# Editing a minibinder against the CCN3 N-terminal domain

The target is the IGFBP N-terminal domain of CCN family member 3 from Xenopus laevis.

Target sequence: QKCPSQCDQCPEEPPSCAPSVLLILDGCGCCPVCARQEGESCSHLNPCQEDKGLYCEFNADPRMETGTCMAL

Starting binder sequence: GASESLEEILEEAKEFIEEAENEELEGQIEEASAADKNIPQAVEALKGLSPEERKRFEKEIREDIAILDKIRFKILAALN

A model of the two together, with the target as the first chain:
């Protein structure tokens, strides 16, 4: 899993996000994604919504691609 | 107190992060794992702090999380 050298792999249309869900760029700064909410899976490519006080928590295993959005 | 515990947790996390930045892949995995354990402990310790202290430490925690995110992404790229 790594960032592309060019942002040419994004869907033609941005996703539709539910109310109160922020549309943000993935961690590579390339493609728009809906911010992950508390309890949802998260990753570098699918970050949590930080303005709701969330962060992506991993189970002490950096080989896992996803964590869980937890409150600060 | 909670402030002293949080400072120790974050100091230890920073040491693991710095070591991970200076290690080869296997060492990066081990040090990043250690730092990952410290983050939830630091977040729990925030609950015992005053609003002013909480704001300061939340900033430090987010800075560590951002660095760990970059380290994790590099590890995943190397493994795949």
């Amino acid at each position: 899993q790594k960032c592309p050298s060019q942002c040419d792999q994004c869907p033609e249309e941005p996703p539709s996000c539910a109310p109160s869900v922020l549309l943000i760029l993935d961690g590579c700064g390339c493609c728009p994604v809906c911010a992950r909410q508390e309890g949802e899976s998260c990753s570098h490519l699918n970050p949590c919504q930080e303005d709701k006080g969330l962060y992506c928590e991993f189970n002490a295993d950096p080989r896992m691609e996803t964590g869980t959005c937890m409150a600060l | 107190g909670a402030s002293e515990s949080l400072e120790e947790i974050l100091e230890e996390a920073k040491e693991f992060i710095e070591e991970a930045e200076n290690e080869e892949l296997e060492g990066q995995i081990e040090e990043a794992s250690a730092a990952d354990k410290n983050i939830p402990q630091a977040v729990e310790a925030l609950k015992g702090l005053s609003p002013e202290e909480r704001k300061r430490f939340e900033k430090e925690i987010r800075e560590d999380i951002a660095i760990l995110d970059k380290i994790r992404f590099k590890i995943l790229a190397a493994l795949n």

All structures and binding effects described here are computed, not measured.

## Mutant 1

The first mutant changes binder Glu31 to Met, Ser33 to Ala and Phe73 to Arg, and predicted binding gets slightly better.

In helix 2, Ala33 still rests on target Pro62 but lacks the hydroxyl that hydrogen-bonds to the backbone of target Ala60. Position 31 has no stable contact either way. In helix 3, Phe73 lies against target Gln1, Lys2, Cys3, Cys28 and His44, whereas Arg73 keeps only His44. These losses do not explain the gain. The mutant, with all three edits, becomes the working design.

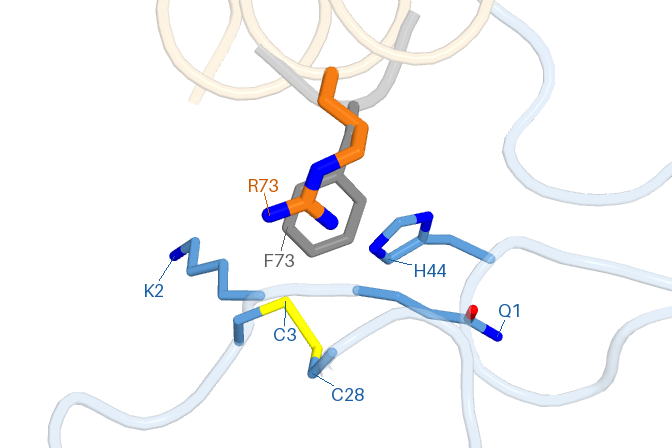
Phe73 to Arg beside target Gln1, Lys2, Cys3, Cys28 and His44, with the old side chain gray, the new one orange and target residues blue. Throughout, dashed lines are the polar contacts of just the one model drawn; the text goes by what most predictions agree on, which may be fewer bonds.

## Mutant 2

The variant with Gln28 to Lys and Lys47 to Arg is predicted to bind better than the working design.

Position 28, in helix 2, makes no lasting contact before or after. In the binder's loop, Arg47 just grazes target Ala71 and Leu72, where lysine has no steady contact. That is thin support for the gain, and neither edit can be credited alone. Both join the working design.

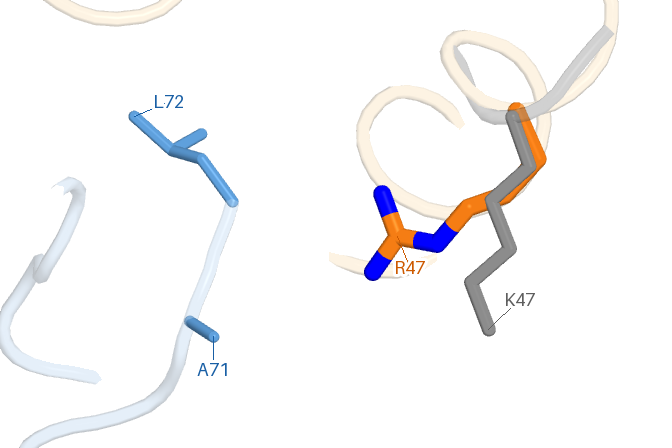
Lys47 to Arg beside target Ala71 and Leu72.

## Mutant 3

The computed effect of Glu24 to Lys and Asp36 to Gln, judged against the working design, is neutral.

Loop position 24 stays off the interface. In helix 2, Asp36 leans on target Ala60. The longer Gln36, whose amide can donate hydrogen bonds, bonds to the backbone of target Phe58 and Ala60 and touches Phe58 and Pro62. The added contacts bring no evident advantage, and neither edit is kept.

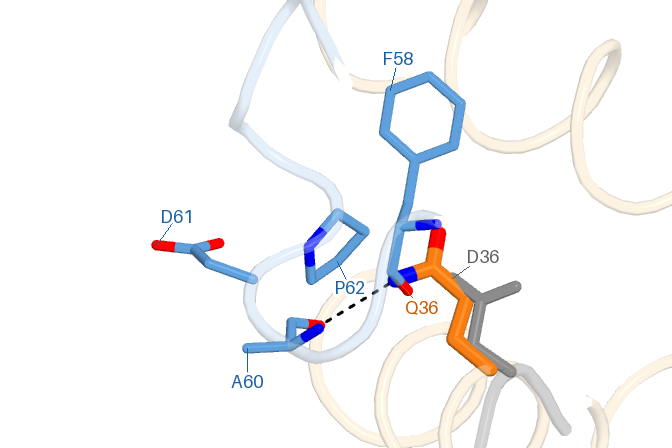
Asp36 to Gln beside target Phe58, Ala60, Asp61 and Pro62.

## Mutant 4

Per the model, combining Asp36 to Gln, Asp64 to Tyr and Ile67 to Ala probably lowers affinity.

Gln36 now touches target Phe58 and bonds to the backbone of target Asn59. Helix 3 positions 64 and 67 have no steady target contact, yet binder Ala33 loses target Pro62 and binder Arg62 loses target Leu72. The helix 3 edits may act indirectly, through the binder's own packing. The working design stands.

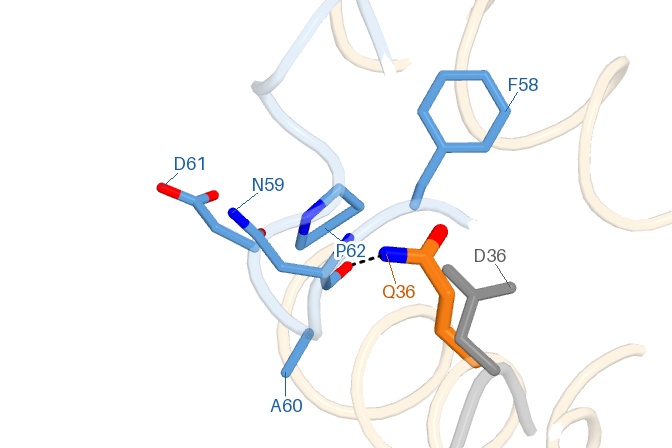
Asp36 to Gln with the target loop from Phe58 to Pro62.

## Mutant 5

With Ala2 to Pro and Asp36 to Gln, predicted binding stays about where it was.

Position 2, in the binder's N-terminal loop, does not engage the target. Gln36 bonds to the backbone of target Asn59 and meets Pro62, while binder Lys37 takes over the contact with target Ala60. This looks like an even exchange, and the edits are set aside.

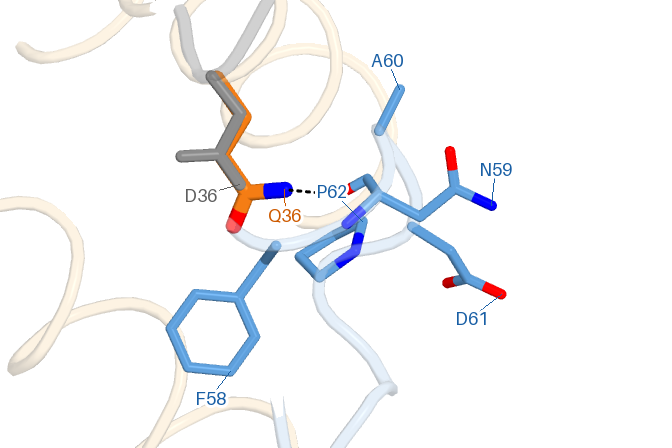
Asp36 to Gln near target Asn59, Ala60 and Pro62.

## Mutant 6

The variant with Pro40 to Asn, Arg73 to Ala and Leu76 to Phe is expected to bind far worse.

In helix 2, Asn40 keeps proline's contact with target Glu57 and adds a hydrogen bond to it. In helix 3, the short Ala73 scarcely reaches target His44, and Phe76 trades target Arg63 for Gln1 while retaining Glu65. Neighbors suffer too: binder Ile39 leaves target Tyr55, binder Ile75 leaves target Pro62, and binder Asp69 loses its hydrogen bond to target His44. Both helices seem to sit less well, though no single edit can be blamed. None is kept.

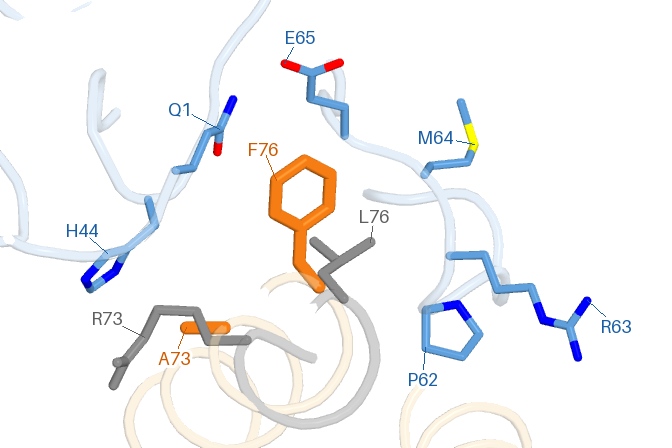
Leu76 to Phe and Arg73 to Ala beside target Gln1, His44 and Pro62 through Glu65.

## Mutant 7

The modelled effect of Asn22 to Arg and Asp36 to Gln on binding is neutral.

Position 22, in helix 1, has no stable target partner with either side chain. Gln36 again bonds to the backbone of target Asn59 and lies against Pro62, again without apparent benefit. The working design is unchanged.

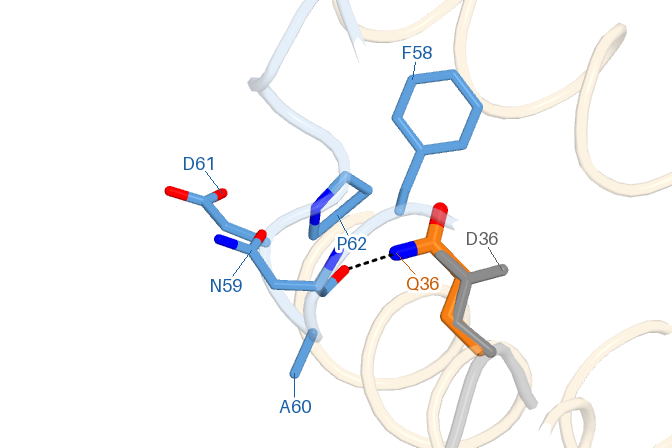
Asp36 to Gln alongside target residues Phe58 through Pro62.

## Mutant 8

Per the model, combining Ala2 to Pro, Asn22 to Arg, Asp36 to Gln and Ile67 to Ala probably lowers affinity sharply.

Of the edited residues, only Gln36 contacts the target, at Asn59 and Pro62. Elsewhere, binder Arg62 loses its hydrogen bond to the backbone of target Glu50. Suspicion falls on Ile67 to Ala, which is shared with mutant 4, since the other edits are tolerated in mutants 5 and 7. Removing a large hydrophobic side chain may loosen the support for helix 3. The mutant is dropped.

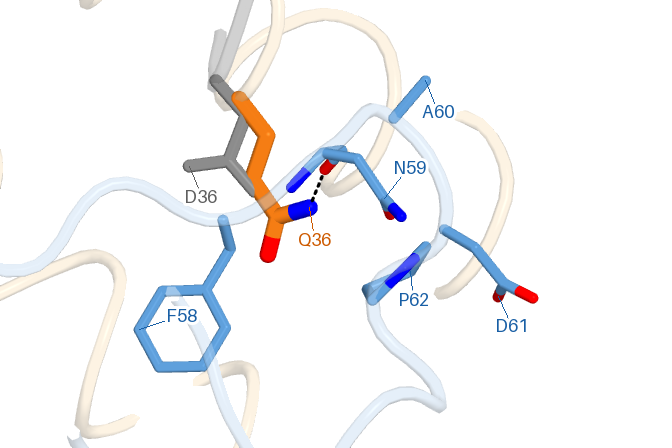
Asp36 to Gln beside target Phe58, Asn59, Ala60, Asp61 and Pro62.

## Mutant 9

When it comes to Ala33 to Trp and Pro40 to Lys, predicted binding gets much worse.

Both helix 2 positions touch more of the target. Trp33 extends from target Pro62 to Ala60 and Asp61, and Lys40 from target Glu57 to Asn59 and Ala60. However, binder Ile39 loses target Tyr55, and binder Ile75 loses target Pro62. The added bulk plausibly props apart surfaces that otherwise fit closely. Neither edit is carried forward.

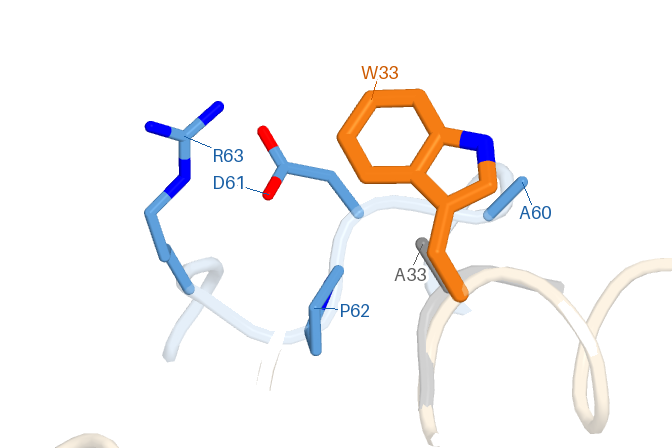
Ala33 to Trp beside target Ala60, Asp61, Pro62 and Arg63.

## Mutant 10

The variant with Pro40 to Val, Arg54 to Tyr and Arg73 to Gly is predicted to bind worse.

Val40 still meets target Glu57. In helix 3, Tyr54 bonds to the backbone of target Leu72, a residue that Arg54 only brushes. Gly73, with no side chain, gives up target His44 and may weaken its helix. Binder Ile39 again loses target Tyr55, and binder Asp36 comes near target Glu57, where like charges could repel. The working design stands.

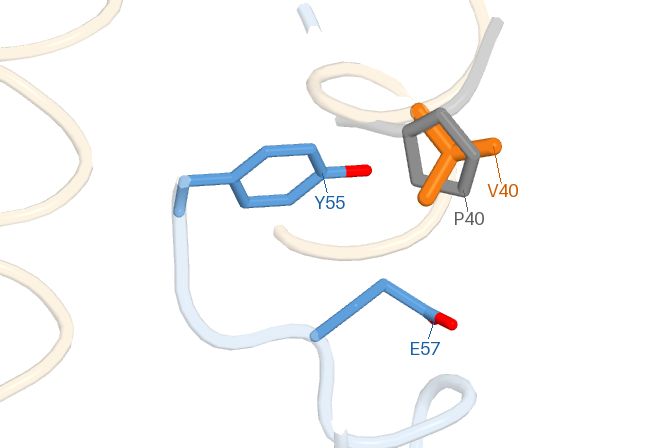
Pro40 to Val beside target Tyr55 and Glu57.

## Mutant 11

The computed effect of Met31 to Glu and Arg73 to Ile is a reduction in binding.

The restored Glu31 has no steady contact, and Ile73 touches target His44 as arginine does, so that contact alone seems insufficient. Binder Arg62 loses its bond to the backbone of target Glu50, as in mutant 8, which may contribute. The roles of positions 31 and 73 remain entangled, and neither edit is kept.

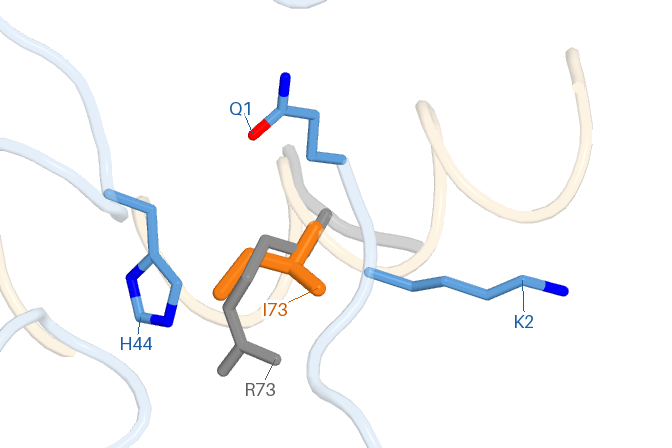
Arg73 to Ile beside target Gln1, Lys2 and His44.

## Mutant 12

Per the model, Val43 to Met together with Arg62 to Lys probably lowers affinity greatly.

In the working design, Val43 of helix 2 nestles against target Tyr55 and Leu72. Arg62 of helix 3 forms a salt bridge with target Glu50, bonds to the backbone of target Glu50 and Leu54, and touches Leu72. The mutant cannot be placed reliably on the target, so its contacts are unknown. Lysine keeps the charge but lacks arginine's broad array of hydrogen-bond donors, and methionine may be too long for valine's place. Either could matter, and both are discarded.

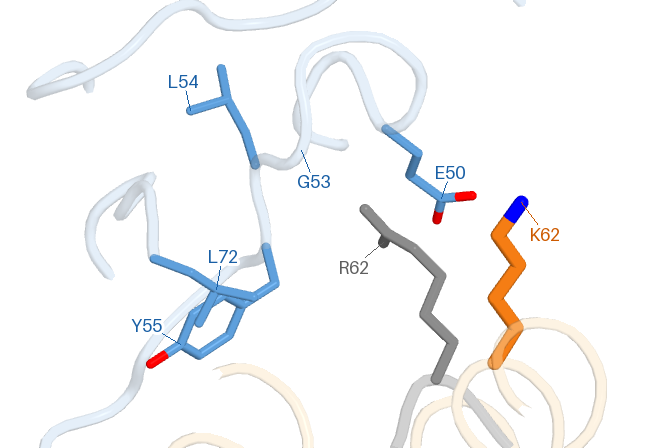
Arg62 to Lys with target Glu50, Gly53, Leu54, Tyr55 and Leu72.

## Mutant 13

With Lys28 to Ala, Pro40 to His, Glu44 to Lys and Arg62 to Leu, predicted binding gets far worse.

Leu62 still touches target Leu72, but a hydrocarbon side chain can supply neither the salt bridge nor the hydrogen bonds. His40 only skims target Tyr55 and Glu57, and binder Ile39 again parts from Tyr55. Helix 2 positions 28 and 44 remain off the interface. The lost polar network is a likely contributor, though it is not tested alone. No edit is retained.

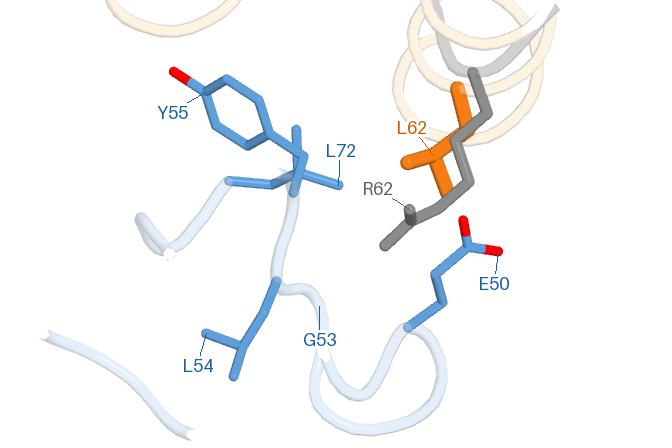
Arg62 to Leu with target Glu50, Gly53, Leu54, Tyr55 and Leu72.

## Mutant 14

The variant with Ala2 to Pro, Ser3 to Gly, Asn22 to Arg and Asp36 to Gln is predicted to bind better.

Gln36 bonds to the backbone of target Asn59 and touches Pro62, and binder Lys37 meets target Ala60, just as in the neutral mutants 5 and 7. Positions 2, 3 and 22 have no steady target partners, so the contacts do not explain the gain. Ser3 to Gly, in the N-terminal loop, is the only new edit, but the combination could also be responsible. All four are kept.

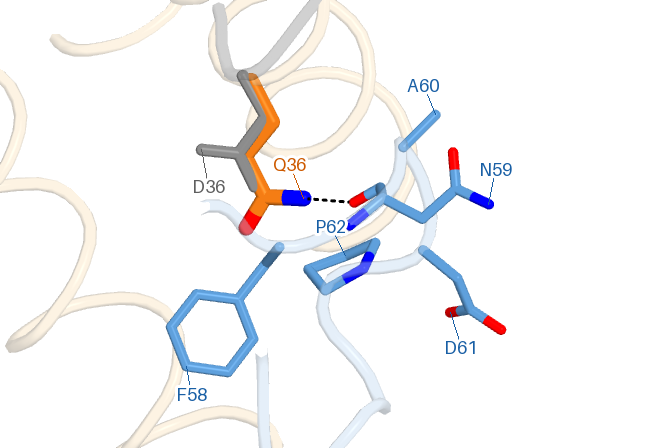
Asp36 to Gln next to the target loop spanning Phe58 to Pro62.

## What this target wants from a binder

Mutant 14, which also carries the edits of mutants 1 and 2, is the best design overall. Its interface is modelled with confidence, and its predicted binding is far better than that of the starting design.

Final binder sequence: GPGESLEEILEEAKEFIEEAEREELEGKIEMAAAAQKNIPQAVEALRGLSPEERKRFEKEIREDIAILDKIRRKILAALN

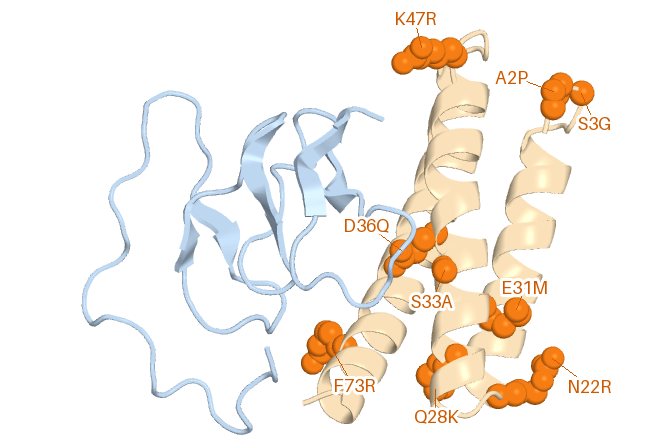
The final complex, with the target pale blue, the binder pale orange and side chains that differ from the start as orange spheres.

The predictions favor an interface carried by binder helices 2 and 3. Its polar side calls for arginine at 62, pairing with target Glu50 and the nearby backbone, and for Asp69 and Arg73 against target His44. Binder Ile39, Val43 and Ile65 supply aliphatic side chains around target Tyr55. Proline is favored at 40: every mutant that replaces it, always alongside other edits, separates Ile39 from that tyrosine and fares worse.

Around target Pro62 and Arg63, the predictions favor small binder residues at 32 and 33, flanked by hydrophobic Ile29, Ile75, Leu76 and Leu79. Position 36 accepts aspartate or glutamine.

They disfavor combinations that replace binder Arg62 or Arg73, add bulk at 33, 40, 43 or 76, or shorten Ile67, even though it has no steady target contact. Overall, they favor preserving the fit of both helices over adding contacts at any one position.